# A nanobody against a Vibrionaceae membrane protein

The starting design is a 126-residue nanobody set against a helical surface of a membrane protein from Vibrionaceae; the target sequence may represent just one domain. All structures and outcomes here are computed, and none of these binders has been made or assayed.

Target: MDVSRWEQLTLRALHSEREDNPSIAVVHYQLALAESQQLTPMKGTRDELEELLTIKVMSCHNLANFWRNQGDDEFELKYLQLASEQVMAMVPQCPRRNCESFIASLGCCKSALIEFLKRHPNPIVARQVENINVSNQCELIARFRLH

Starting nanobody: QVQLVESGGGLVQAGGSLRLSCAASGRTEDINFMGWFRQAQGKEREFVATILWIVPFTYYTNSVKGRFTISRDDATNTVYLQMNSLKPEDTAIYYCAAELSDDEDPETIKETDFYWGQGTQVTVSS

Computed backbone of the complex, before any changes:
């Protein structure tokens, strides 16, 4: 899986945002999201699936953060929800014994929605968050249970 | 390279409408996005609206949201800016811009890295 175009688009977006150029930043974040959706694992290894999950979640969360900084809570929410939807869509690809990356990714998605709810209470979103059953088991909680 | 030709500018009364067009020719298969910038006399060029080529995404500066609509025609590689409820503050030269995929520099953003049209004047009288 070649991620070099995704990396370049993401770096250009981050740089543009740091330089207070939101019109260029948002375009490149959207191109990076589109690239993340076209990436396919070559071998389907655990490391490839973890990298793909990270890329998909980061691409969505980068857009959510962009819209938060712009003061647009509707678009922020849109991309926070898209992150969890994309992770859930990949669950059938999870090997039976190797779901830790999916649990961790869903935990990160749930945590971001909870932070959104603290700023913007929304009972529909709150119910969606409660229906993410794996997310009270964030990566730190899962590691603690293994000890 | 890509060439951009704007058209559709003119004089209009406040509250009126205009539709700008930007036809792209040359290496149009490599376009990341096209968009509109404007420059009022004595001011810096400012962003107006953009549209991505490969996904249905648009973005507008706040002062034009709800009044301006950007759209595209893939068959003709043309981008349109429908400008409604025009105000005297919208008076400017409107420039079409494009970015090609092989001109992406993750370390810098420079307007000289975009392709620019020559501009079309929009004047809104009160």
């Amino acid at each position: 899986m070649d991620v070099s175009r995704w990396e370049q688009l993401t770096l250009r977006a981050l740089h543009s945002e740091r330089e207070d150029n939101p019109s260029i930043a948002v375009v490149h974040y959207q191109l990076a999201l589109a690239e993340s959706q076209q990436l396919t694992p070559m071998k389907g290894t655990r490391d490839e699936l973890e990298e793909l999950l990270t890329i998909k979640v980061m691409s969505c969360h980068n857009l959510a953060n962009f819209w938060r900084n712009q003061g647009d809570d509707e678009f922020e929410l849109k991309y926070l929800q898209l992150a969890s939807e994309q992770v859930m869509a990949m669950v059938p690809q999870c090997p039976r014994r190797n779901c830790e990356s999916f649990i961790a990714s869903l935990g990160c998605c749930k945590s971001a929605l909870i932070e959104f709810l603290k700023r913007h209470p929304n009972p529909i979103v709150a119910r969606q968050v409660e229906n993410i059953n794996v997310s009270n088991q964030c990566e730190l909680i899962a590691r603690f249970r293994l000890h | 390279q890509v060439q951009l030709v704007e058209s559709g500018g003119g004089l209009v009364q406040a509250g009126g409408s205009l539709r700008l067009s930007c036809a792209a020719s040359g290496r149009t298969e490599d376009i990341n996005f096209m968009g509109w910038f404007r420059q009022a006399q004595g001011k810096e060029r400012e962003f107006v609206a953009t549209i991505l080529w490969i996904v249905p995404f648009t973005y507008y500066t706040n002062s034009v949201k709800g009044r301006f609509t950007i759209s595209r025609d893939d068959a003709t590689n043309t981008v349109y800016l429908q400008m409604n409820s025009l105000k005297p503050e919208d008076t400017a030269i409107y420039y079409c811009a494009a970015e090609l995929s092989d001109d992406e520099d993750p370390e810098t953003i420079k307007e000289t890295d975009f392709y620019w049209g020559q501009g079309t004047q929009v004047t809104v009288s009160s």

Numbering runs sequentially along each chain and follows no antibody scheme.

The nanobody lies mainly along the target's stretch from S23 to L31. From CDR2, T50 meets target V27, L52 covers target V27, Q30 and L31, and I54 also rests on that leucine. Binder F57 sits against target V26 and Q30, and binder Y59 against target S23, V26 and W67. CDR1 places N32 on target L31 and F33 on target V27, while framework F47 contacts target S23. In CDR3, F114 lies on target I24, and E99 forms a salt bridge with target R12 and a hydrogen bond to target H28.

Every substitution is made in the nanobody, and each trial is compared with the baseline, the best design up to that point.

## Trial 1

N32V+F57P comes out far behind in the prediction. In the baseline, CDR1's N32 lies against target L31 and CDR2's F57 against target V26 and Q30; the variant cannot be placed with confidence. Proline removes the aromatic ring and restricts the backbone, making it a plausible culprit, though the valine may contribute.

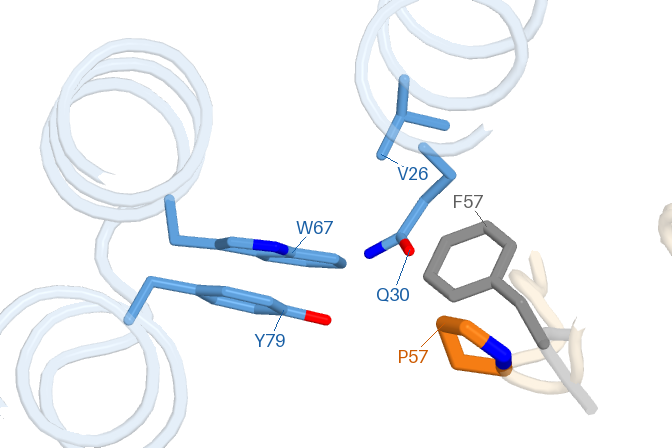
F57P on the earlier design's pose near target V26, Q30 and W67, with the old side chain gray, the new one orange and target residues blue. Each close-up shows one of several predicted models, with close polar atoms joined by dashes; the discussion ignores those that don't recur across predictions.

## Trial 2

With E104D+K110V, the modelled interface improves. Neither CDR3 position had a steady target contact before. Now D104 grazes target Q8, and V110 brushes target L11, R12 and H15. Replacing lysine may remove an unfavorable positive charge near that arginine, but such light contacts explain little, and the gain belongs to the pair. Both substitutions enter the baseline.

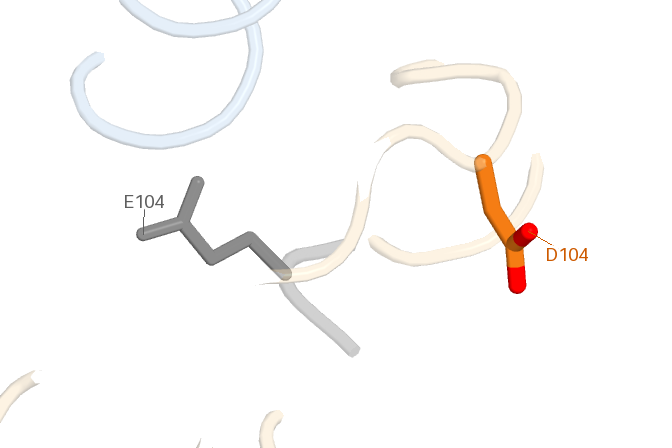
E104D, with the old binder laid onto the new pose and no target residue close enough to draw.

## Trial 3

F57P+Y59N falls far behind in the prediction. These CDR2 rings together covered target S23, V26, Q30 and W67, and without them no reliable pose emerges. Proline and asparagine offer much less surface to pack against valine and tryptophan, which probably matters. The baseline keeps both aromatics.

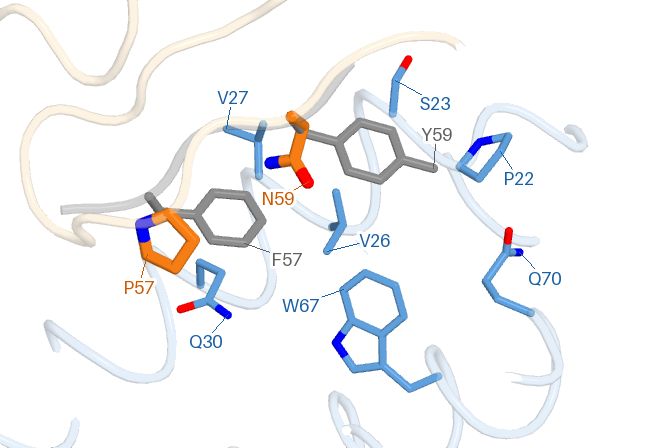
Y59N+F57P on the earlier design's pose, with target residues including S23, V26, Q30 and W67.

## Trial 4

The modelled interface deteriorates with Y59F+D102G. Binder F59 meets target S23, V26 and W67 just as tyrosine did, and CDR3 position 102 has no steady contact before or after, so the contacts leave the loss unexplained. The missing hydroxyl could matter, as could the flexibility glycine adds to the loop. Neither is kept.

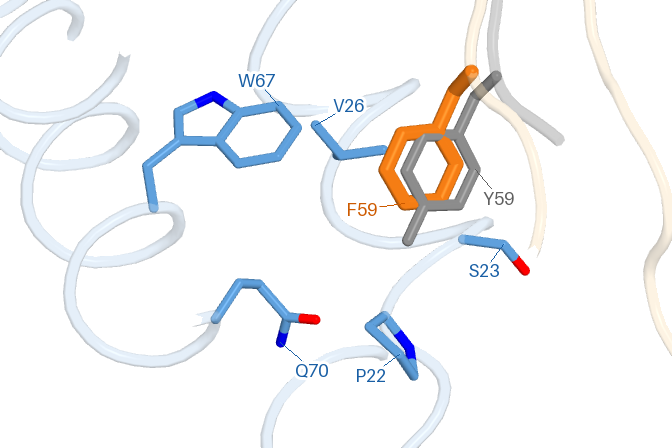
Y59F beside target P22, S23, V26, W67 and Q70.

## Trial 5

M34V+I109P comes out ahead in the prediction. CDR1 position 34 makes no steady target contact with either side chain. In CDR3, I109 had been resting on target Q8 and hydrogen bonding through its backbone to target R12. P109 gives up those contacts, while binder D113 gains a salt bridge to the same arginine.

Proline may favor a loop shape that presents the aspartate better, or valine may alter the packing beneath the loops; their effects cannot be separated. Both are carried forward, joining E104D+K110V in the baseline.

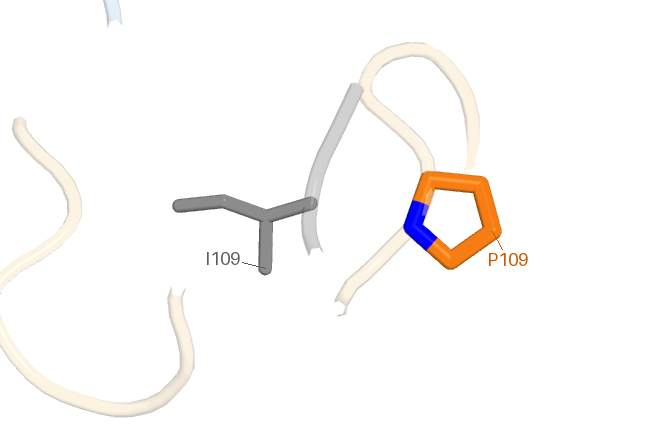
I109P, with the old binder laid onto the new pose and no target residue near enough to show.

## Trial 6

I54S+T112V leaves the prediction about level with the baseline. In CDR2, the small serine only skims target L31, where isoleucine had packed. In CDR3, V112 settles against target I24 and H28, where threonine had no steady contact. Binder F33 also picks up target H28 and binder V110 gains target H15, but the salt bridge from binder D113 to target R12 disappears. The gains and losses may simply cancel, and the baseline stands.

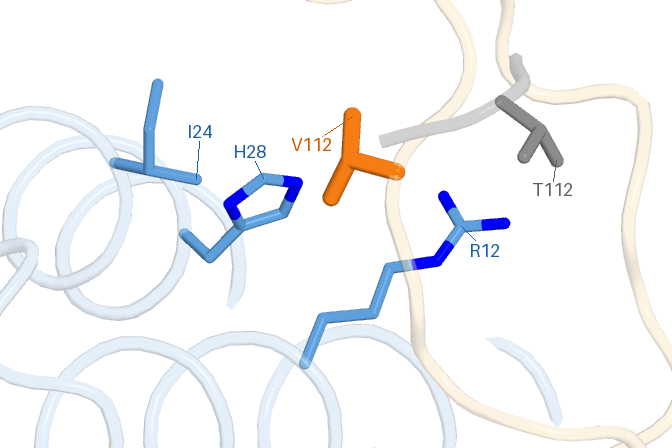
T112V near target R12, I24 and H28, with the old binder laid onto the new pose.

## Trial 7

Under D102Y+V110E, the modelled interface deteriorates. Both sites are in CDR3, where Y102 makes only a glancing contact with target Q8 and the aspartate had no steady one. V110, which in the current baseline packs against target R12, gives way to a glutamate lying against target H15, and binder P109 now meets R12. The new acid forms no salt bridge with that arginine. Valine may suit the arginine's aliphatic stem better, although the tyrosine could equally account for the loss. The pair is dropped.

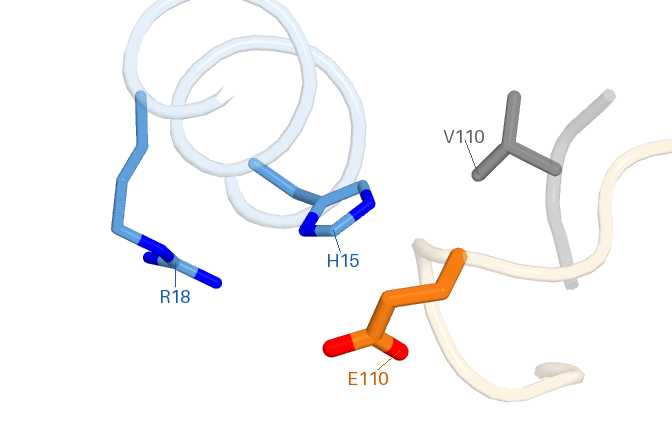
V110E near target H15 and R18, with the old binder laid onto the new pose.

## Trial 8

F33L+F114R lands far behind in the prediction. CDR1's F33 had rested on target V27 and CDR3's F114 on target I24, and the variant has no dependable pose. Leucine shrinks one hydrophobic contact, while arginine brings a charge to the other, on a face that already carries target R12. Either could be costly, and both phenylalanines stay.

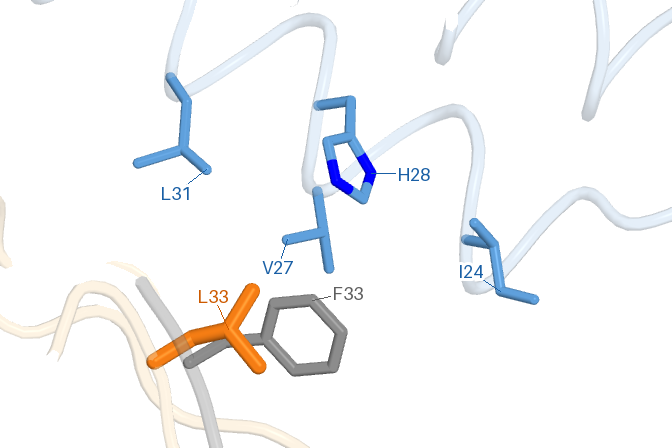
F33L with target I24, V27, H28 and L31.

## Trial 9

With E99N+L100D in CDR3, the modelled interface deteriorates sharply. The shorter, neutral N99 loses glutamate's salt bridge to target R12 and its hydrogen bond to target H28. The neighboring D100 offers no replacement: like the leucine before it, it makes no steady contact.

Elsewhere, binder D113 loses target R12 and binder F114 leaves target I24, although binder F33 gains target H28. This suggests that E99 helps anchor the whole loop, but the new charge at 100 could also disturb it. The baseline is unchanged.

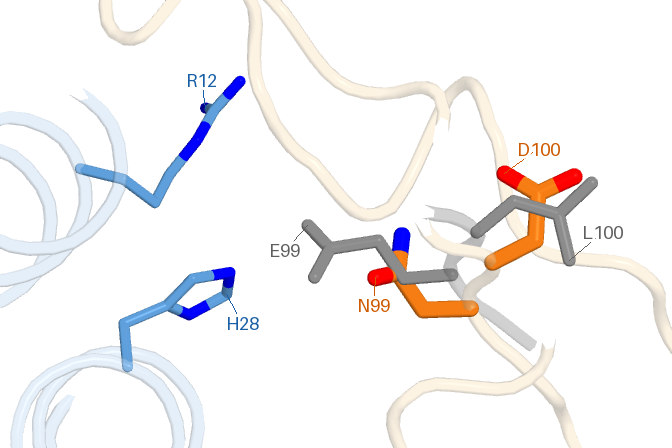
E99N+L100D with target R12 and H28.

## Trial 10

Y59F+D102A comes out far behind in the prediction. The CDR2 ring again keeps its contacts with target S23, V26 and W67. In CDR3, A102 lightly touches target R5, Q8 and R12, where aspartate had no steady partner, and the bridge between binder D113 and target R12 is lost.

That bridge is an incomplete explanation, since trial 6 lost it without falling behind. Y59F has now appeared in two unfavorable pairs, hinting that the hydroxyl matters, but both also removed D102. Neither substitution is adopted.

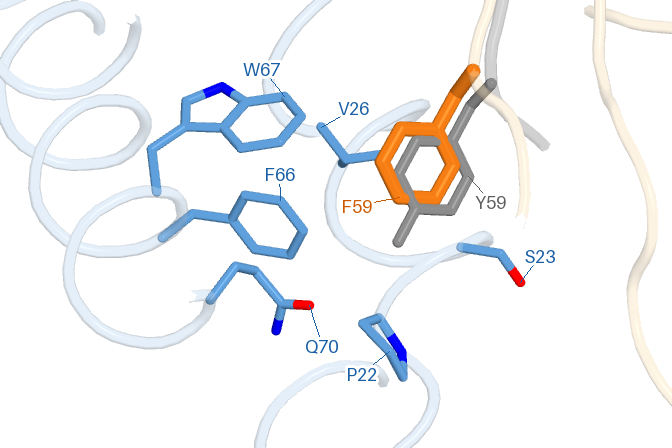
Y59F with surrounding target residues including S23, V26, W67 and Q70.

## Trial 11

The prediction is essentially unchanged by D102Q+F114L, both in CDR3. Glutamine, like aspartate, has no steady target contact, and the smaller L114 no longer holds phenylalanine's contact with target I24. Unless the two offset each other, neither the charge at 102 nor the ring at 114 appears essential. With no clear gain, the baseline remains.

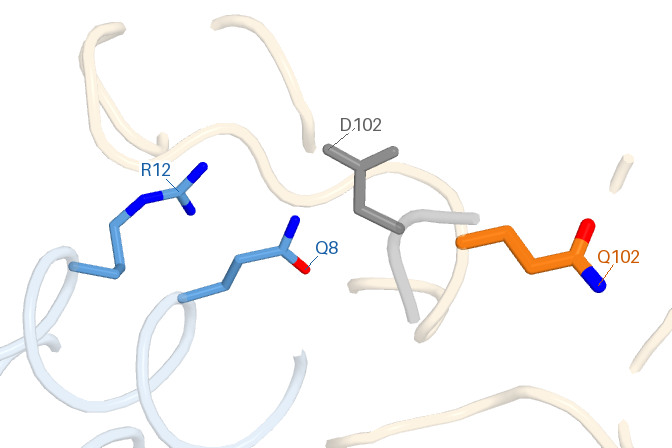
D102Q near target Q8 and R12.

## Trial 12

E99W+V110Y puts the design far behind in the prediction. In the baseline, both CDR3 residues engage target R12, E99 by charge and V110 by packing, and E99 also hydrogen bonds to target H28. The variant finds no convincing pose. Aromatic rings can stack against arginine, but these remove a salt bridge and may crowd the site. The pair is discarded.

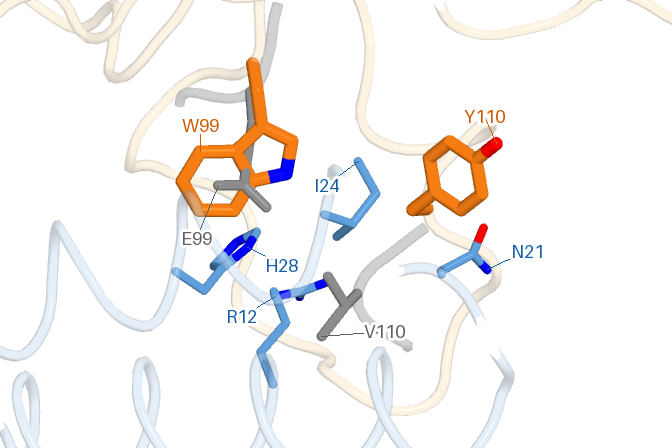
E99W+V110Y with target R12, N21, I24 and H28.

## Trial 13

The modelled interface deteriorates markedly with T28V+N32L in CDR1. Binder position 28 has no steady contact in either form. In the current baseline, N32 both packs against target L31 and hydrogen bonds to target R5; leucine preserves the packing but cannot make the bond. A polar side chain therefore seems useful here, consistent with N32V in trial 1, though neither was tried alone. Both original residues stay.

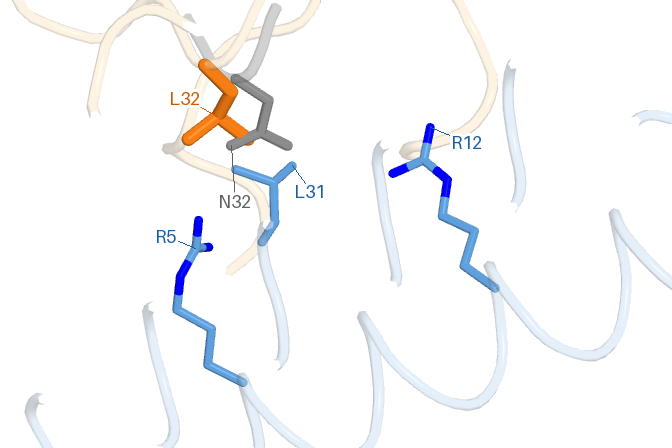
N32L with target R5, R12 and L31.

## Trial 14

Y59D+E99L trails far behind in the prediction, and no trustworthy pose is found. In CDR2, a small acid replaces the ring that covered target S23, V26 and W67. In CDR3, a hydrocarbon replaces the carboxylate that engaged target R12 and H28. Each site receives chemistry that looks ill suited to its partners, and neither substitution is retained.

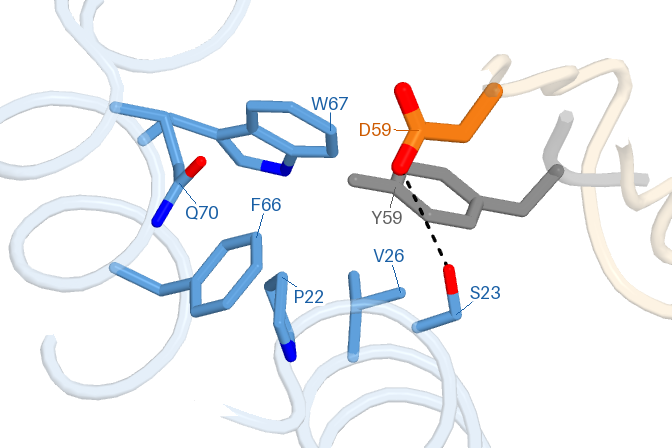
Y59D with target residues including S23, V26, F66 and W67.

## Trial 15

With Y59R+S101Y, the modelled interface deteriorates severely. In the baseline, CDR2's Y59 lies against target S23, V26 and W67, and CDR3's S101 just grazes target R5; the variant's placement is too uncertain to read contacts from. A flexible, charged arginine may be a poor stand-in for the ring, and tyrosine may be too bulky at 101. The baseline holds.

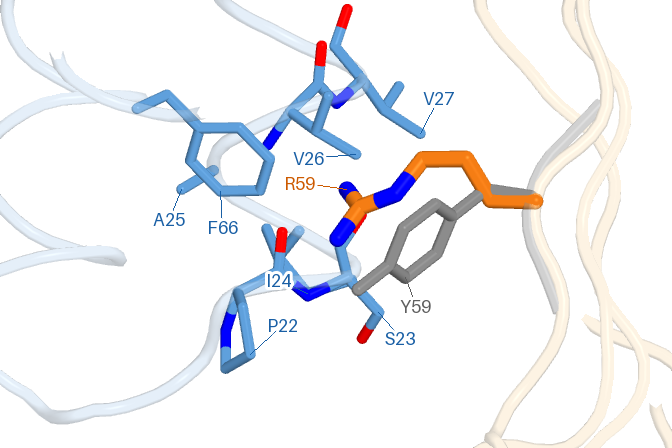
Y59R on the earlier design's pose, with target residues including S23, V26, V27 and F66.

## Trial 16

L52F+E111Y comes out far behind in the prediction. CDR2's L52 had fitted against target V27, Q30 and L31, whereas CDR3's E111 had no steady contact. With both aromatics in place, there is no credible pose. Phenylalanine may overfill the leucine's space in the middle of the interface, though an effect of tyrosine on CDR3 cannot be excluded. Neither is taken up.

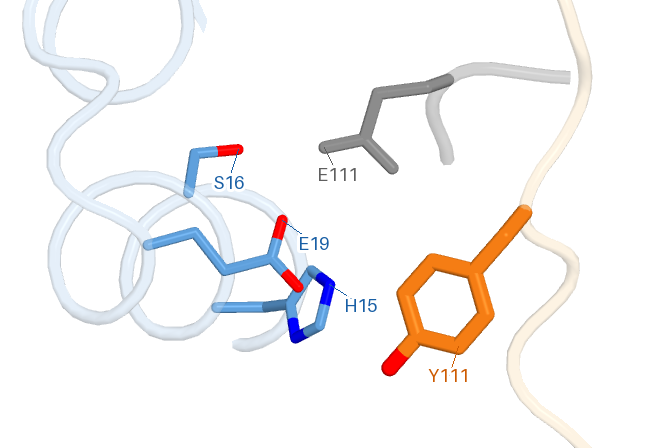
E111Y on the earlier design's pose near target H15, S16 and E19.

## The final design

The best design is the one from trial 5, carrying M34V+E104D+I109P+K110V. It comes out far ahead of the start in the prediction, although confidence in its modelled interface is only moderate.

Final nanobody: QVQLVESGGGLVQAGGSLRLSCAASGRTEDINFVGWFRQAQGKEREFVATILWIVPFTYYTNSVKGRFTISRDDATNTVYLQMNSLKPEDTAIYYCAAELSDDDDPETPVETDFYWGQGTQVTVSS

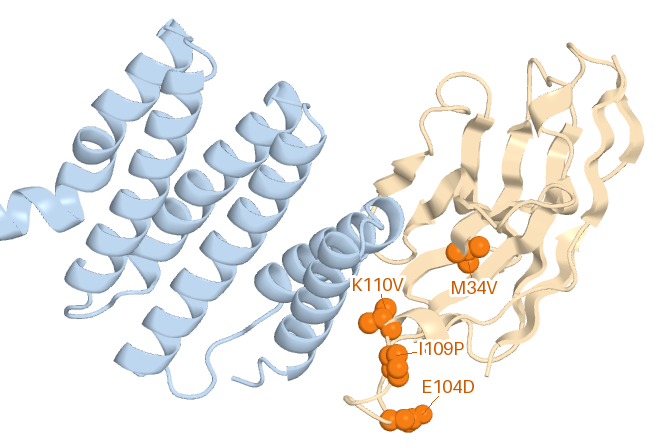
The final complex, with the target pale blue, the binder pale orange and the side chains that differ from the start as orange spheres.

## What this target wants from a binder

The predictions favor a largely hydrophobic surface over the target's S23 to L31 stretch. On the binder, that means aromatics at 33 and 57, leucine at 52 and tyrosine at 59, with F47 and T50 also in contact. I54 and F114 appear more adaptable, since pairs containing serine at 54 or leucine at 114 hold level.

Beside that surface, the predictions favor acidic and polar partners: binder E99 for target R12 and H28, and binder N32 for target R5. Binder D113 and V110 also engage R12, by salt bridge and packing respectively. Both improvements come from pairs that alter CDR3 around position 110 while leaving the original contact residues intact.

The changes to avoid are those found in pairs that fall far behind in the prediction: losing the acid at 99, replacing tyrosine at 59, proline at 57, a hydrophobe at 32, leucine at 33 with arginine at 114, and a ring at 52. Because every substitution came with a partner, these preferences for individual positions remain inferences.